# Side-chain changes in a minibinder against a Coprobacillaceae alpha/beta hydrolase

The surface covered by the binder consists of an exposed β-strand, the loops at either end of it, and the neighboring helices, where nonpolar patches lie among charged side chains. It belongs to an alpha/beta hydrolase from Coprobacillaceae. All structures and binding outcomes described here are predicted, not measured.

Target sequence: MKKLAVLFPGIGYHCDKPLLYYSKKCLSAYGYEIIEVNYKHFPHMKDKDELIKQAEDIGYKQAEEILKDIPFSTYDEILFVSKSIGTAISARFNEEHHVNAYSIYFTPLSATFKYSLNGIAFHGTNDPWAKTNLIQCACDEAHIPLILYRDANHSLECGDVLVDISNLHDIFLHVIEAIQTVYPL

Starting minibinder: MLRLLRRFLRGRAEPVKETREDDVLILEFELPDGSRRTYEVRPSPNAPPGRIVFTVVSRFRRR

Backbone model:
Amino acid sequence: MKKLAVLFPGIGYHCDKPLLYYSKKCLSAYGYEIIEVNYKHFPHMKDKDELIKQAEDIGYKQAEEILKDIPFSTYDEILFVSKSIGTAISARFNEEHHVNAYSIYFTPLSATFKYSLNGIAFHGTNDPWAKTNLIQCACDEAHIPLILYRDANHSLECGDVLVDISNLHDIFLHVIEAIQTVYPL
Amino acid sequence: MLRLLRRFLRGRAEPVKETREDDVLILEFELPDGSRRTYEVRPSPNAPPGRIVFTVVSRFRRR
């Protein structure tokens, strides 16, 4: 049994940040080989819409380079775990390279829904990068289960450390259950 | 549907409050320190045949 998990971070939300750090610890304990798509650079960008479009293209080319020699077809189980712009990058990679990975989408953006999705999404209702009603409608149309964290921001945090730790525990209960619907853990 | 949701929430205590309003199931759990976790579970109206898709609003409130 060969199992692969690929982590697609955001621009400033690296693989050592809580959502991705605990994803890699959790999945490593379940026997997944872990690959991190650590982007090398992004140019400075002034406005929000241009940032998202340009970041996806730049990050996607870097993801393709990092993953170019991975023999995805040799794995029995493939998970993509992604954050923010990484959700769009991972969905694009899944679609264009026909990886057929099951995906965890942390704080997806509207851009993510341009692609075919297979997984579960997590969204904070106080996220300035993505309006809750738009994410909710997009998940309904894409047939993606959605877990909303009230008052949480783009890091799925509220600013109270005990609330944030409690939410993180809740997030991973949902992540583990979601994976178990497609792969035994 | 409720059985599937309880499996999804496995490992939690029984809810201290369970309410159904229209298509929404509201479950409230009290933790040992007196804090509360509330779930509002809504079925997706566009779920594919033979599949149940949920939207869950999760809220934590410290005591």

The binder has 63 residues, so every higher number refers to the target. Its fourth strand pairs with target L146, L148 and R150 through backbone hydrogen bonds from F54, V56 and S58. Binder R37 and Y39, on the third strand, meet the target helix bearing S166 and D170, and the binder's first helix lies near target E177. Each trial alters the working design, meaning the best design so far.

## Trial 1: R59E

Taken on its own, R59E is predicted to favor binding. On the binder's fourth strand, R59 rests against target R150, bringing two positive charges together. Glutamate keeps the contact and forms a salt bridge, and binder E40 gains one to R150 as well. Replacing repulsion with attraction plausibly outweighs the new proximity to negatively charged target D151. R59E enters the working design.

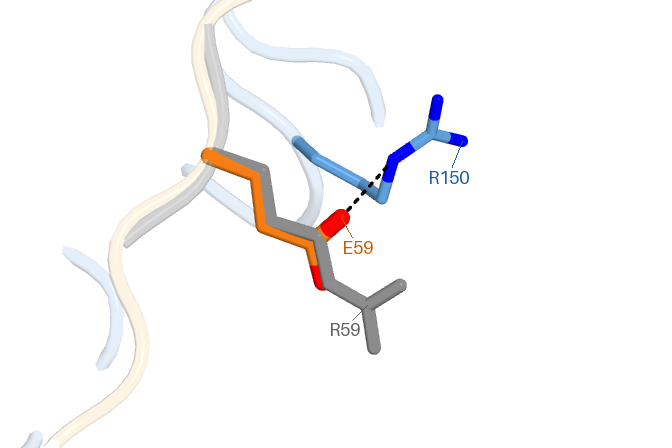
R59E beside target R150, with the old side chain in gray, the new one in orange and the target in blue. Only one of the repeated predictions is pictured each time, with dashes for its possible hydrogen bonds; the text counts only contacts that most of the models share.

## Trial 2: F60L

The binder is altered by F60L, and its predicted grip loosens greatly. F60, at the end of the fourth strand, lies against target V163 and S166. The leucine variant cannot be placed reliably on the target, so its contacts are unknown. A smaller side chain may cover this patch less well, at least in this sequence context. F60 stays.

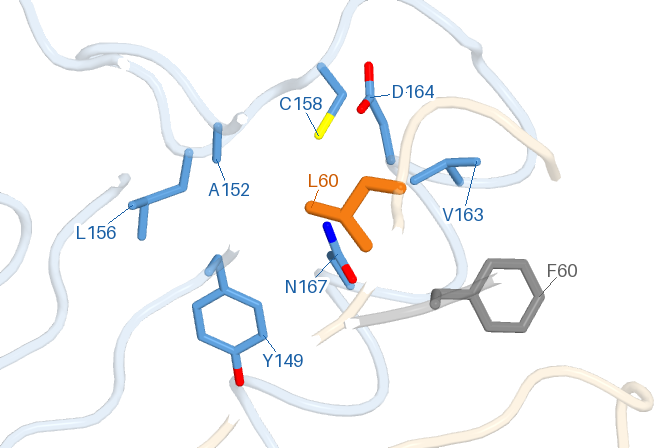
F60L superimposed on the earlier design's pose, near target residues including Y149, V163 and N167.

## Trial 3: F8L

Versus the working design, the F8L variant is predicted to bind about equally well. F8, in the first helix, leans on target E177, whereas leucine only grazes H174 and E177. The ring's contact therefore seems to contribute little here. The change is not kept.

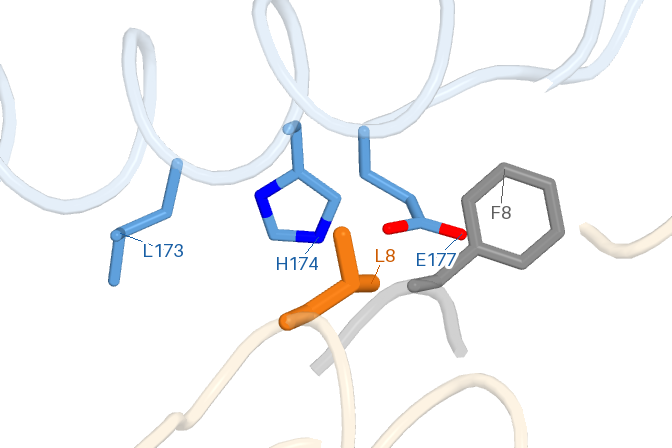
F8L with target L173, H174 and E177.

## Trial 4: E59S and F60L

For E59S with F60L, predicted binding is essentially flat. On the fourth strand, serine still touches target R150 but forms no salt bridge, and leucine retains V163 while losing S166. Elsewhere, binder R12 gains a salt bridge to E177 and V53 reaches I144, while R62 leaves L162.

The contacts do not clearly explain why F60L is tolerated here yet costly alone. The result does suggest that a salt bridge from position 59 is dispensable. Neither change is kept.

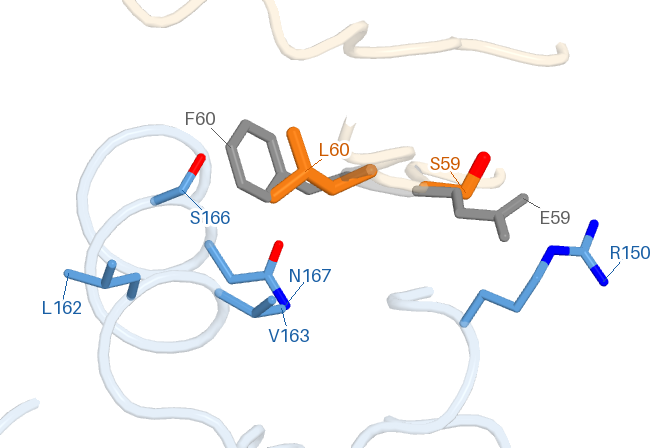
E59S and F60L with target R150, L162, V163, S166 and N167.

## Trial 5: L4Y and Y39F

Taken together, L4Y and Y39F are predicted to disfavor binding strongly. L4, in the first helix, has no stable target contact, while Y39 hydrogen-bonds to target D170. The variant has no dependable bound arrangement. Phenylalanine lacks the hydroxyl needed for that bond, which makes Y39F a plausible cause, although the pair does not isolate it. Both are set aside.

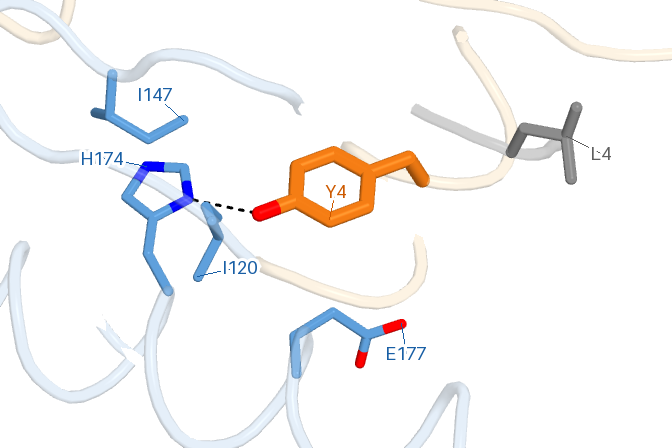
L4Y with target I120, I147, H174 and E177.

## Trial 6: T55W and E59R

With T55W and E59R, the binder's modelled grip is much looser. In the fourth strand, T55 touches target L146 and L148, whereas the bulky tryptophan touches Q136 and L146. Arginine at 59 again puts a positive charge beside R150 in place of a salt bridge. The loss exceeds the gain in trial 1, hinting that tryptophan adds a cost of its own. The working design stands.

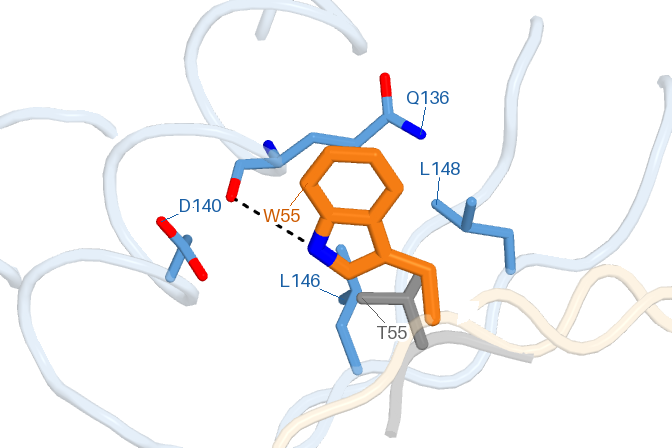
T55W with target Q136, D140, L146 and L148.

## Trial 7: F8R and R12Q

The variant carrying F8R and R12Q is expected to be about as good a binder as the working design. Glutamine at loop position 12 gives up the salt bridge to target D170, while arginine at helix position 8 forms one with E177. Binder V53 also picks up I144. One bridge may compensate for the other, or neither may matter much. The pair is not adopted.

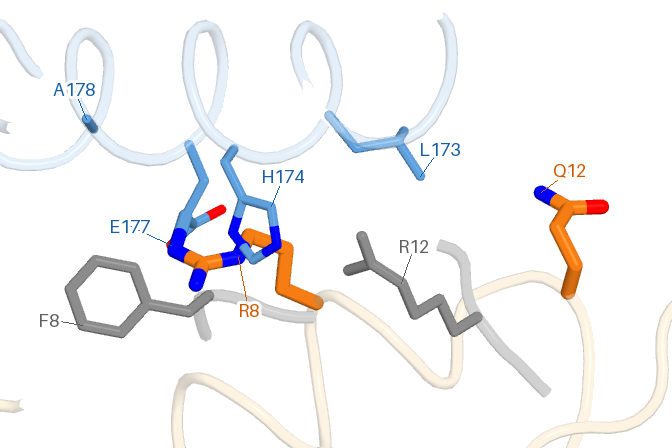
F8R and R12Q near target L173, H174, E177 and A178, with the old binder superimposed on the new pose.

## Trial 8: R7K and V53Y

For R7K with V53Y, computed binding is down. Arginine and lysine at helix position 7 both merely brush target E177. V53, just before the fourth strand, sits against target H143 and P145, but tyrosine keeps only H143, and binder R51 loses its hydrogen bond to the H143 backbone. A poor fit of the large ring against this loop is the likelier explanation, though R7K cannot be excluded. Neither is retained.

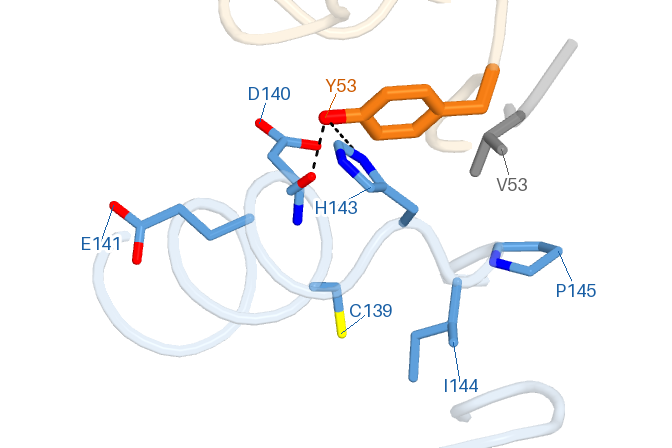
V53Y beside target residues including D140, H143, I144 and P145.

## Trial 9: R12L and E59R

In combination, R12L and E59R are predicted to disfavor binding heavily. Leucine at loop position 12 trades the D170 salt bridge for a glancing contact with target L173. Arginine at 59 again confronts target R150, which loses its bridges to both binder positions 40 and 59. Binder V53 also leaves P145, although Y39 gains H174. Repulsion would fit trials 1 and 6, but its share of this loss is unresolved. Both changes are dropped.

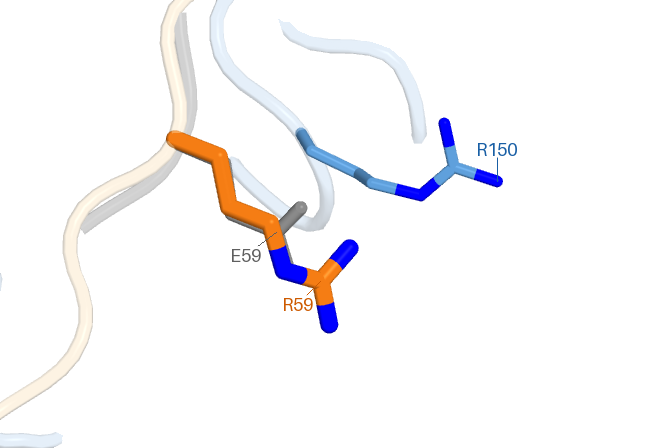
E59R beside target R150.

## Trial 10: L9A

The binder is altered by L9A, and its predicted grip stays much as it was. Neither side chain at this first-helix position makes lasting contact with the target. The salt bridge from binder R12 to target D170 disappears without evident cost, suggesting that it contributes little. L9 remains.

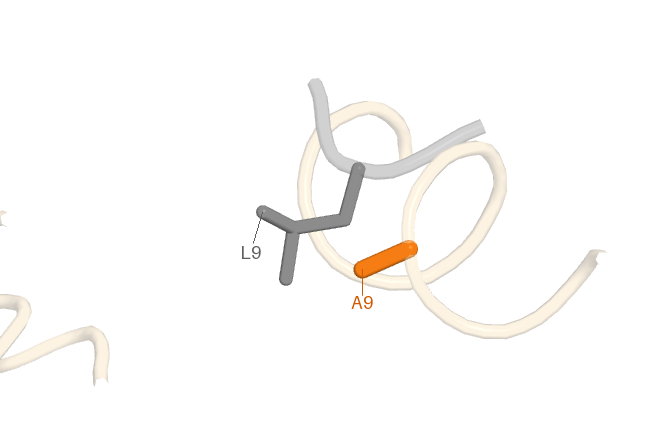
L9A, with the old binder superimposed on the new pose and no target residue near enough to draw.

## Trial 11: R12E and F60E

Versus the working design, the variant with R12E and F60E is predicted to be a far weaker binder. Beforehand, loop residue R12 pairs with target D170, and strand residue F60 covers V163 and S166. No trustworthy complex emerges for the variant. Two new carboxylates near an acidic surface, one replacing a nonpolar ring, could incur both repulsion and a desolvation cost. Neither is carried forward.

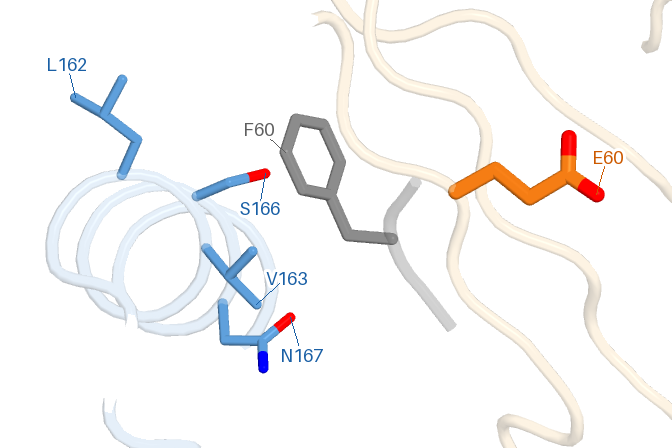
F60E superimposed on the earlier design's pose, with target L162, V163, S166 and N167.

## Trial 12: Y39H and S58E

For Y39H with S58E, predicted binding is sharply down. Y39 and S58, on the third and fourth strands, both hydrogen-bond to target D170. The variant's placement is too uncertain to yield contacts. Histidine may be too short to replace tyrosine, and glutamate would bring a larger, negative side chain toward the aspartate. Either could be responsible, and both are discarded.

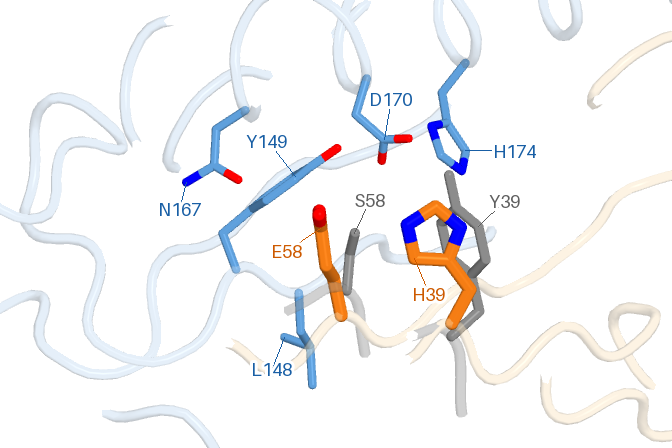
Y39H and S58E with target L148, Y149, N167, D170 and H174.

## Trial 13: R51E

On its own, R51E is predicted to disfavor binding severely. R51, in a binder loop, hydrogen-bonds to the backbone of target H143, and the variant finds no convincing position on the target. Trial 8 loses the same bond at a smaller cost, so the charge reversal probably matters too, perhaps through repulsion from nearby target acids such as D140. R51 stays.

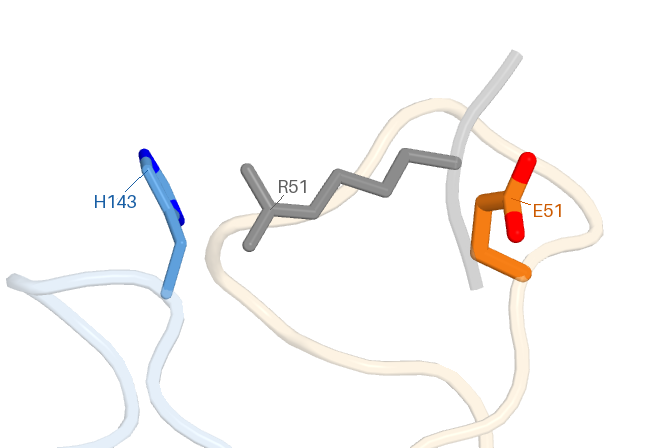
R51E superimposed on the earlier design's pose, beside target H143.

## Trial 14: L4Y and V56I

With L4Y and V56I, the binder's modelled grip tightens. Where L4 has no stable contact, tyrosine reaches from the first helix to target H174, E177 and A178, hydrogen-bonding to both the side chain and backbone of H174. Isoleucine at 56 preserves valine's strand pairing and its contact with target I147, while adding nonpolar bulk. Binder R7 gains a salt bridge to E177, F8 meets L173 and V53 meets I144, while R12 loses its bridge to D170.

The new contacts point toward tyrosine, but neither change is tested alone, and trial 5 shows that L4Y does not guarantee a gain. Both enter the working design.

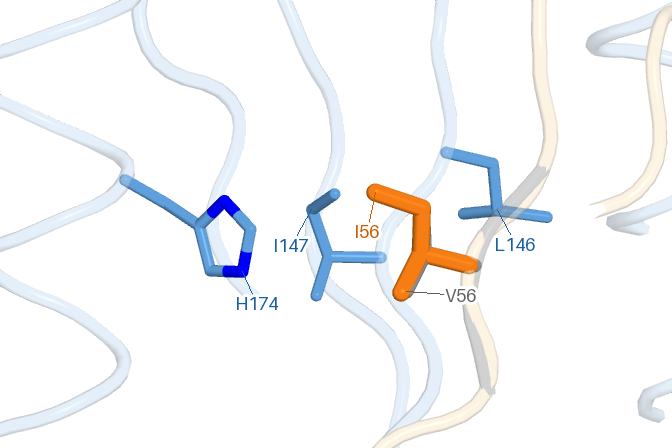
V56I with target L146, I147 and H174.

## Trial 15: R12F

Versus the updated working design, the R12F variant is expected to bind about equally well. R12 now only skims target D170 and L173, and phenylalanine settles against L173. The added nonpolar contact brings no clear benefit, consistent with a peripheral role for this loop position. The change is not kept.

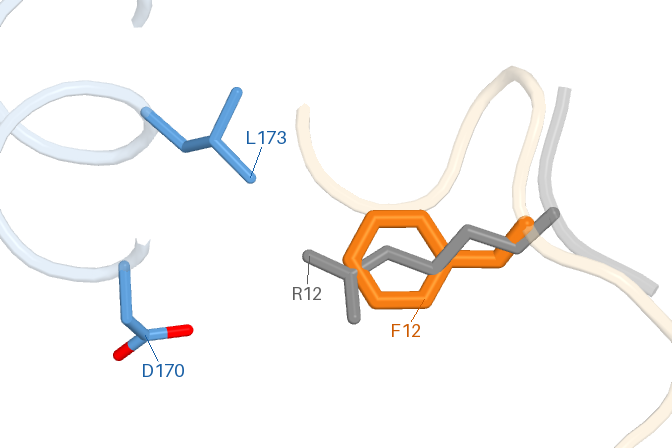
R12F with target D170 and L173.

## The resulting design and its interface

The best design overall carries L4Y, V56I and R59E. Its interface is modelled with confidence, and it is predicted to bind far better than the starting design.

Final sequence: MLRYLRRFLRGRAEPVKETREDDVLILEFELPDGSRRTYEVRPSPNAPPGRIVFTIVSEFRRR

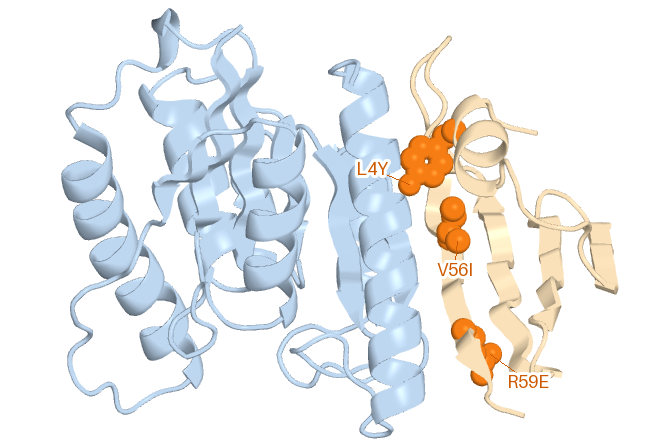
The final complex, with the target in pale blue, the binder in pale orange and the side chains changed by L4Y, V56I and R59E as orange spheres.

The predictions favor a binder whose residues 54 to 58 pair with the target backbone from L146 to R150. Compact side chains suit binder positions 53 and 55, where variants with large aromatics fare worse, and an aliphatic residue at 56 covers target I147. Opposite target R150, position 59 favors glutamate and tolerates serine in the one pairing tried, whereas arginine is best avoided.

Along the target helix, the predictions favor keeping the hydroxyls of binder Y39 and S58 directed at D170, and adding tyrosine at 4 against H174 together with isoleucine at 56, although this evidence comes from paired changes. Phenylalanine is the safest choice at 60, over target V163. Binder positions 8, 9 and 12 appear more permissive. Arginine is preferred at 51, and new negative charge is best avoided there and probably at 58 and 60, near the target's acidic residues.